The target is a putative dihydrofolate reductase. The binding site spans several of its strands, the neighboring loops and a helix, and the binder is a 71-residue miniprotein that meets it with two helices.

Target sequence: MISLHFAVGSAGEFGLNGKLPWGSIPKELETFWKGLKSEKPNHIVMGRNTFNSLPKAVIDRLKELSALKVVDLERELTPKENTKLLYDTLTSLGGKVAVIGGAFILNTILTNMIELVDKMYISVMHLSMVNPRTMSYEPMKADTYLDMAQLNFIFDNLAHRRTIVEVDSEFTSMIMEMQ

Starting binder: GKTTFEGKNIEKIIKALENLFSQMDLVIDYIEELINSEDADSPENQEHLSNAIEELKFLASIAADLIELLQ

A model of the two together, with the target as the first chain:
Amino acid sequence: MISLHFAVGSAGEFGLNGKLPWGSIPKELETFWKGLKSEKPNHIVMGRNTFNSLPKAVIDRLKELSALKVVDLERELTPKENTKLLYDTLTSLGGKVAVIGGAFILNTILTNMIELVDKMYISVMHLSMVNPRTMSYEPMKADTYLDMAQLNFIFDNLAHRRTIVEVDSEFTSMIMEMQ
Amino acid sequence: GKTTFEGKNIEKIIKALENLFSQMDLVIDYIEELINSEDADSPENQEHLSNAIEELKFLASIAADLIELLQ
Repeated sequence: MISLHFAVGSAGEFGLNGKLPWGSIPKELETFWKGLKSEKPNHIVMGRNTFNSLPKAVIDRLKELSALKVVDLERELTPKENTKLLYDTLTSLGGKVAVIGGAFILNTILTNMIELVDKMYISVMHLSMVNPRTMSYEPMKADTYLDMAQLNFIFDNLAHRRTIVEVDSEFTSMIMEMQ
Repeated sequence: GKTTFEGKNIEKIIKALENLFSQMDLVIDYIEELINSEDADSPENQEHLSNAIEELKFLASIAADLIELLQ
């Protein structure tokens, strides 16, 4: 039983230089921790790049909740081979598995392994900026994205139940049950 | 799908909806700019257009969920 836990901008924004594109929103971070704690996972899974980018205090807090599994995907492998590596890793873990990132791992699961996912804990950031020079829409700066077409497909066709757990001017958080 | 929310705060929901609709208006304006640009047919602008349409769908889906909570 796998749960996904992530925050995403409305255009799929996920990361910027190893950090969140919107910076830090304490109420959203509180909601993230609450979701992990309520899931009570046996393992928390993340990619190597995500592990390396997180502050030590965050890693320590994750370890207090669960055993950590860091996944090393390889550029020399084909996408299919890396997908199999991730699949074998996720299916070899016992109990509840919570996946928290990064974008490549999340996109791989969303595209190729959605049948393994029991729940998704999602915060949607509804932030945008207007460029003051042009007076036109300026997308949030990001260098890492989630596949929004796939997320929309899942929202429209695969999610059984959605529970909104937090509403704020800057974000909406929900639990999606995938049965 | 079915949408539920514990501990409703109607003021927060309305404020979030105002922000979502404002953002949707901005995305719509951006789509119009892409369609009307000299580069409209370029691979880069077609990718931007596709992404903006998906963003609009996503925002609309969240707004619909919040509207359902008010009913």

All structures and effects on binding described here come from computation, not from measurement. Each mutant is built on the best design so far, the incumbent, and compared with it.

## Tyrosine at position 6

What does E6Y, in the binder's first helix, do? It is computed to be neutral, so the starting design stays. Glu6 only grazes the target's Ile164, and the tyrosine finds no lasting partner, which suggests that the ring has nothing to cover here.

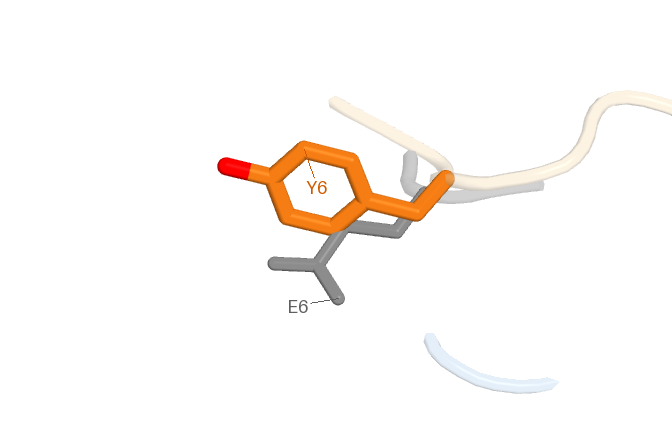
E6Y, with no target residue near enough to draw; close-ups show the old side chain in gray, the new one in orange and any target residues in blue. These views use one predicted model apiece and draw its polar contacts as dashes; the description keeps to bonds found in a majority of the models.

## Serine at position 36

Does shortening a polar side chain in the first helix with N36S matter? No change is predicted, and the mutation is set aside. Neither asparagine nor serine keeps contact with the target.

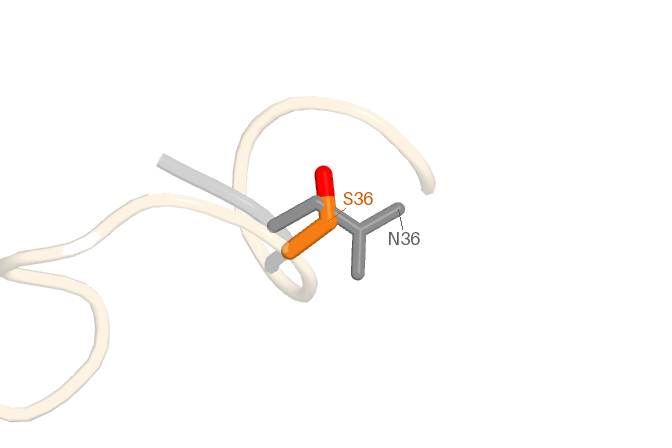
N36S, with no target residue within drawing range.

## Tyrosine at position 54

How does E54Y fare in the second helix? The prediction is a tie, leaving the incumbent in place. Glu54 rests against the target's Ala149 and hydrogen-bonds to Asn152, whereas tyrosine merely brushes Asn152. The binder also shifts, trading some first-helix contacts for others, so gains and losses may cancel.

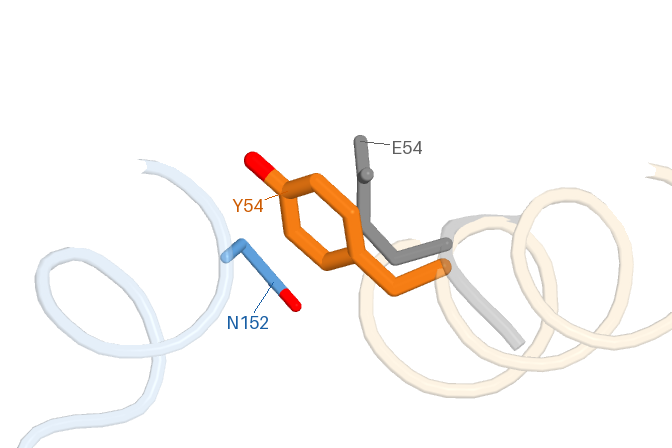
E54Y beside the target's Asn152, with the old binder overlaid on the new pose.

## Tryptophan at position 5

What comes of enlarging a ring in the first helix with F5W? The computed effect is negligible, and Phe5 stays. Phenylalanine lies against the target's Ile164 and Val167, while tryptophan holds no stable contact. New packing by the binder's Ile62 and Asp65 may compensate.

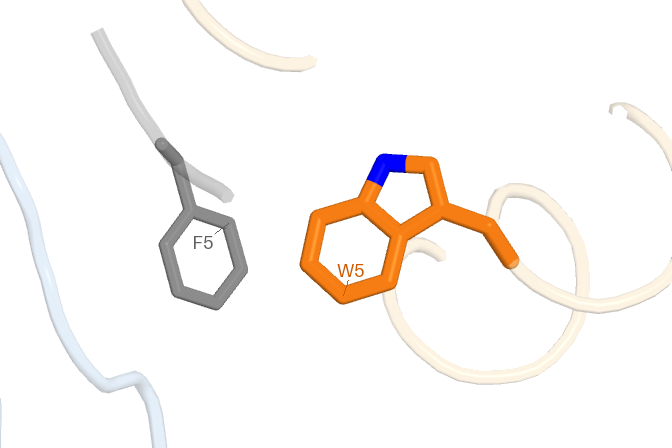
F5W, with the old binder overlaid on the new pose and no target residue close enough to show.

## Tyrosine at position 55

What happens with E55Y in the second helix? It is computed to be unfavorable and is dropped. Glu55 hydrogen-bonds to the target's Ser10 and Tyr137. Tyrosine still touches Ser10 and Ala11 and reaches Met129, but makes neither bond, so the extra packing probably fails to repay the lost polar contacts.

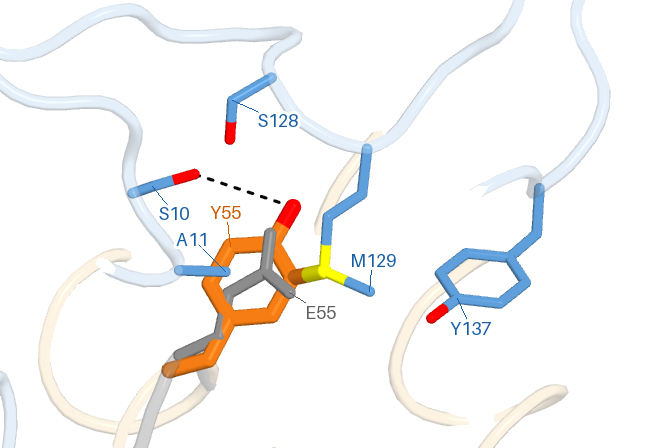
E55Y among the target's Ser10, Ala11, Met129 and Tyr137.

## Methionine at position 58

How does trading a ring for a flexible chain, F58M, affect the second helix? It brings a predicted gain, and this mutant becomes the incumbent. Methionine keeps phenylalanine's contacts with the target's Val124, Met148 and Phe155, while giving up those with Val8, Ser10 and Asn152. A pliable side chain may settle into this hydrophobic patch more comfortably, even though it touches less.

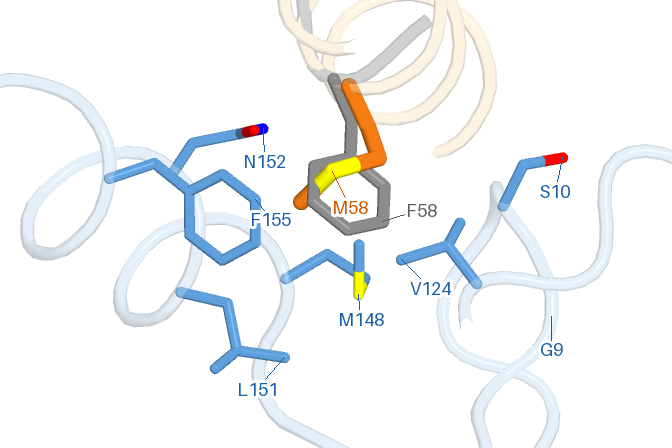
F58M with target residues including Val124, Met148, Asn152 and Phe155.

## Glutamine at position 54

What does removing a charge with E54Q do? The mutation is computed to be favorable and joins F58M in the incumbent. Glutamine meets the target's Ala149 and Asn152 just as glutamate does, so local contacts do not explain the result. Farther off, the binder's Gln23 gains a hydrogen bond to the backbone of the target's Leu127.

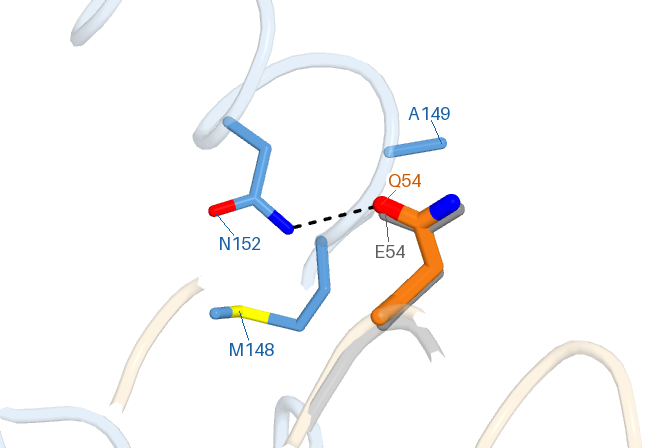
E54Q next to the target's Met148, Ala149 and Asn152.

## Asparagine at position 62

How does the second helix respond to I62N? The result is a predicted loss, so Ile62 remains. Isoleucine sits against the target's Val124 and Thr172, and asparagine keeps only Thr172. An amide is costly to strip of water and probably suits this largely nonpolar strand surface poorly.

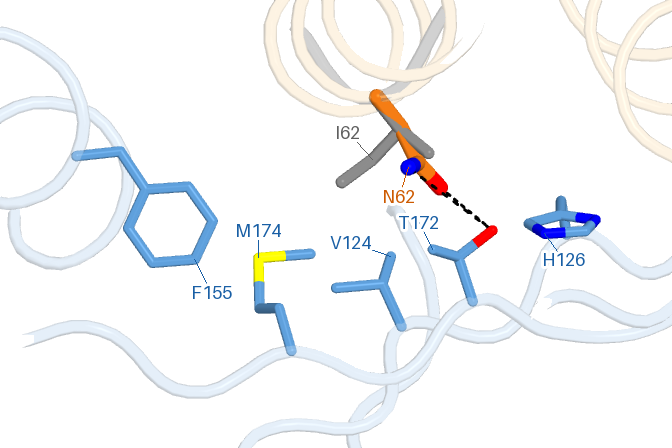
I62N with target residues including Val124, Thr172 and Met174.

## Rings at the N-terminus

What do G1H, K2F and T3W do together? Predicted binding hardly moves, and none is kept. In the incumbent, these positions scarcely reach the target. In the mutant, His1 makes a backbone hydrogen bond to the target's Ser38, Phe2 lies against its Thr163, Ile175 and Glu177, and Trp3 meets its Lys34, Gly35, Ser38 and Val165. The contacts leave it unclear why a broader footprint earns nothing.

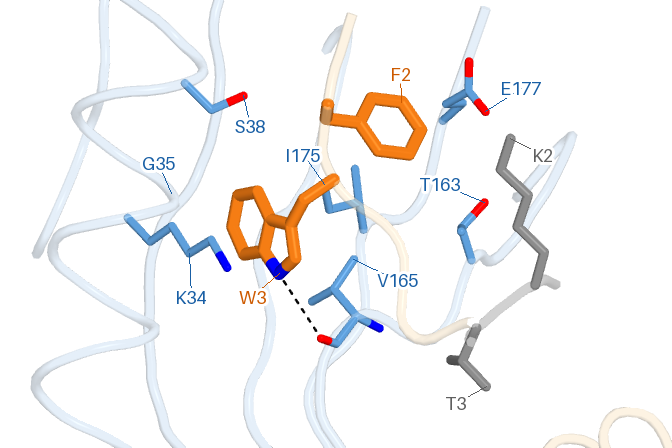
T3W and K2F near the target's Lys34, Ser38, Thr163, Val165 and Ile175, with the old binder overlaid on the new pose.

## Charges on both helices

What follows from combining E6I, K15E and E55R? The set is computed to be favorable, and all three enter the incumbent. Position 6 stays clear of the target, while position 15, previously out of contact, just skims the target's Ser169.

Arg55 preserves glutamate's hydrogen bonds to the target's Ser10 and Tyr137, and adds packing against Met129 and a salt bridge with Glu13. Offering that acid an opposite charge is a plausible reason for the gain. However, the binder's Phe5 also gains packing, and no mutant isolates any of the three mutations.

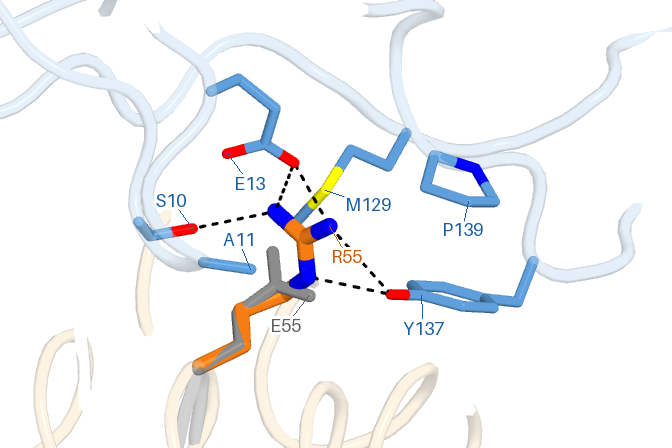
E55R among the target's Ser10, Ala11, Glu13, Met129 and Tyr137.

## Glutamate at position 23

What does adding a charge to the first helix with Q23E do? It gives a predicted loss and is discarded. Gln23 lies along the target's loop at Ser128 and Met129, hydrogen-bonding to the Met129 backbone. Glutamate instead touches Leu127 and bonds to Ser128, and the binder's Arg55 also loses touch with Met129. Leaving that methionine less covered may be the cost.

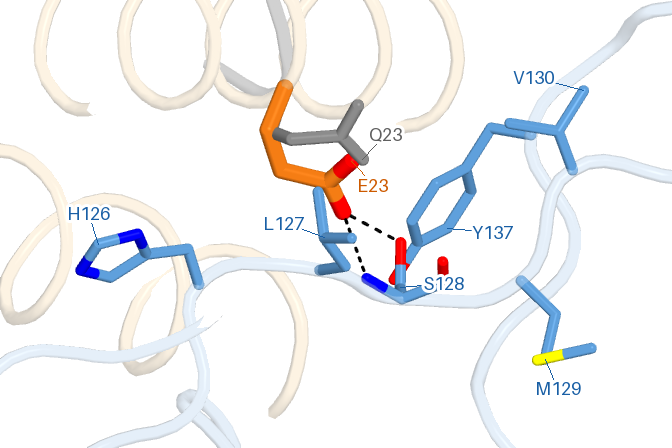
Q23E beside the target's Leu127, Ser128 and Met129.

## Lysine at position 13

How does I13K, also in the first helix, turn out? It is computed to be strongly unfavorable, and the incumbent holds. Both side chains touch the target's Val167, but the binder's Phe5 and Lys12 lose packing along that strand. A charge against a nonpolar valine probably unsettles the surrounding interface.

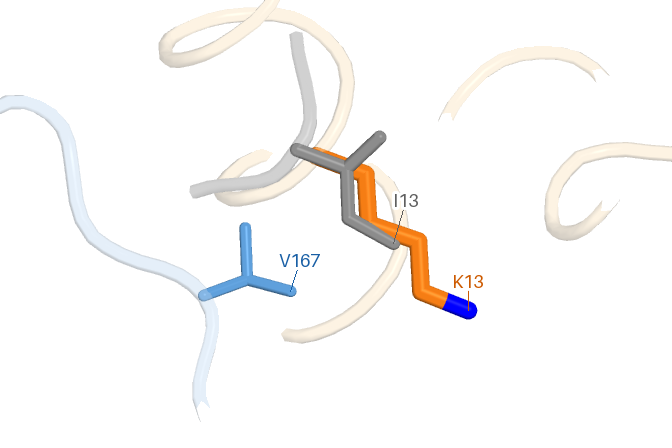
I13K against the target's Val167.

## Alanine at position 59

Does trimming a second-helix side chain with L59A matter? The predicted loss is large, so Leu59 stays. Leucine touches the target's Ser10, which alanine no longer reaches, and the binder's Asn19 and Gln23 lose hydrogen bonds to the backbone of the target's His126 and Met129. Leucine may therefore brace more of the interface than its direct contact suggests.

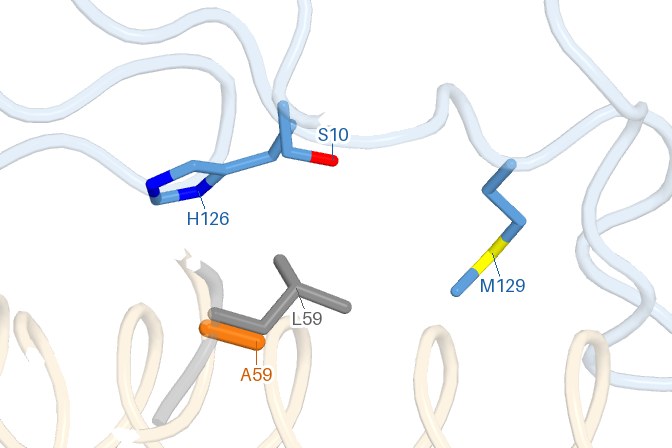
L59A with the target's Ser10, His126 and Met129.

## Tyrosine at position 26

What does L26Y do in the first helix? It is computed to make little difference and is not adopted. Either residue rests on the target's Val130 and Tyr137, suggesting room for a ring but no reward for it.

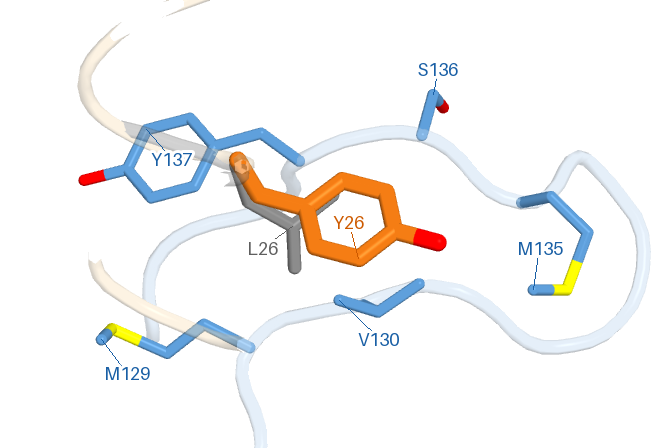
L26Y near the target's Val130, Met135 and Tyr137.

## Isoleucine at position 23

How does a branched, nonpolar side chain fare in Q23I? A large loss is predicted, and Gln23 is retained. The mutant cannot be placed reliably on the target, so its contacts offer no explanation. One guess is that branching close to the backbone fits poorly where glutamine meets the target's Ser128 and Met129.

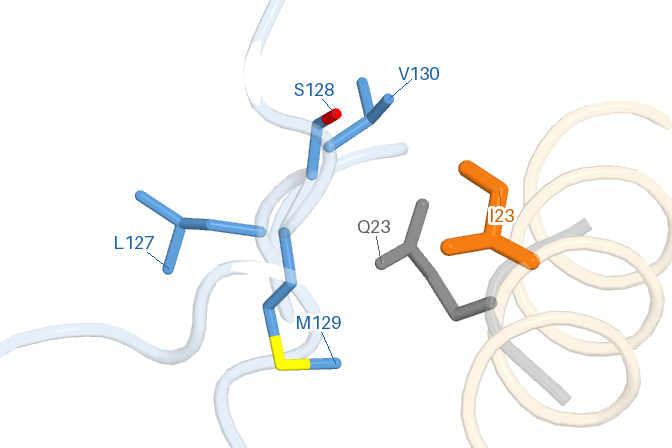
Q23I overlaid on the earlier design's pose, beside the target's Leu127, Ser128, Met129 and Val130.

## Methionine at position 23

And what of an unbranched, nonpolar side chain, Q23M? It is computed to be about level with the incumbent, which stays. Methionine lacks glutamine's hydrogen bond but still lies against the target's Ser128 and Met129, and adds His126. Reaching Met129 with a flexible, uncharged chain seems to matter more than the bond itself.

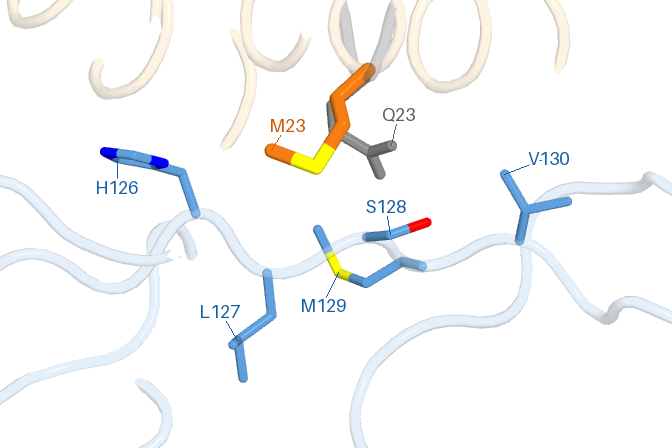
Q23M alongside the target's His126, Ser128 and Met129.

## What this target wants

The best design carries E6I, K15E, E54Q, E55R and F58M. It shows a large predicted gain over the start, and its interface is modelled with confidence.

Final binder: GKTTFIGKNIEKIIEALENLFSQMDLVIDYIEELINSEDADSPENQEHLSNAIQRLKMLASIAADLIELLQ

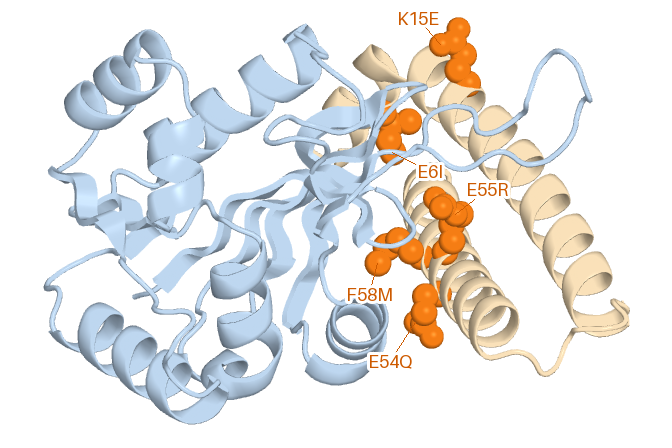
The final complex, with the target in pale blue, the binder in pale orange and side chains that differ from the start as orange spheres.

The predictions favor nonpolar side chains at the heart of the interface: the binder's Ile13 on the target's Val167, Ile62 on its Val124, Leu59 beside its Ser10, and a flexible Met58 against its Val124, Met148 and Phe155.

Around these, they favor glutamine at binder position 54, by the target's Asn152, and an unbranched, neutral glutamine or methionine at 23, by its Met129. Position 55 appears to need hydrogen bonds to the target's Ser10 and Tyr137. Arginine supplies them and pairs with its Glu13, though it is tested only in combination.

The predictions argue against lysine at binder position 13, asparagine at 62, alanine at 59, tyrosine at 55, and glutamate or isoleucine at 23. Extra aromatic bulk near the N-terminus or at positions 26 and 54 brings no predicted gain, even where it adds contacts.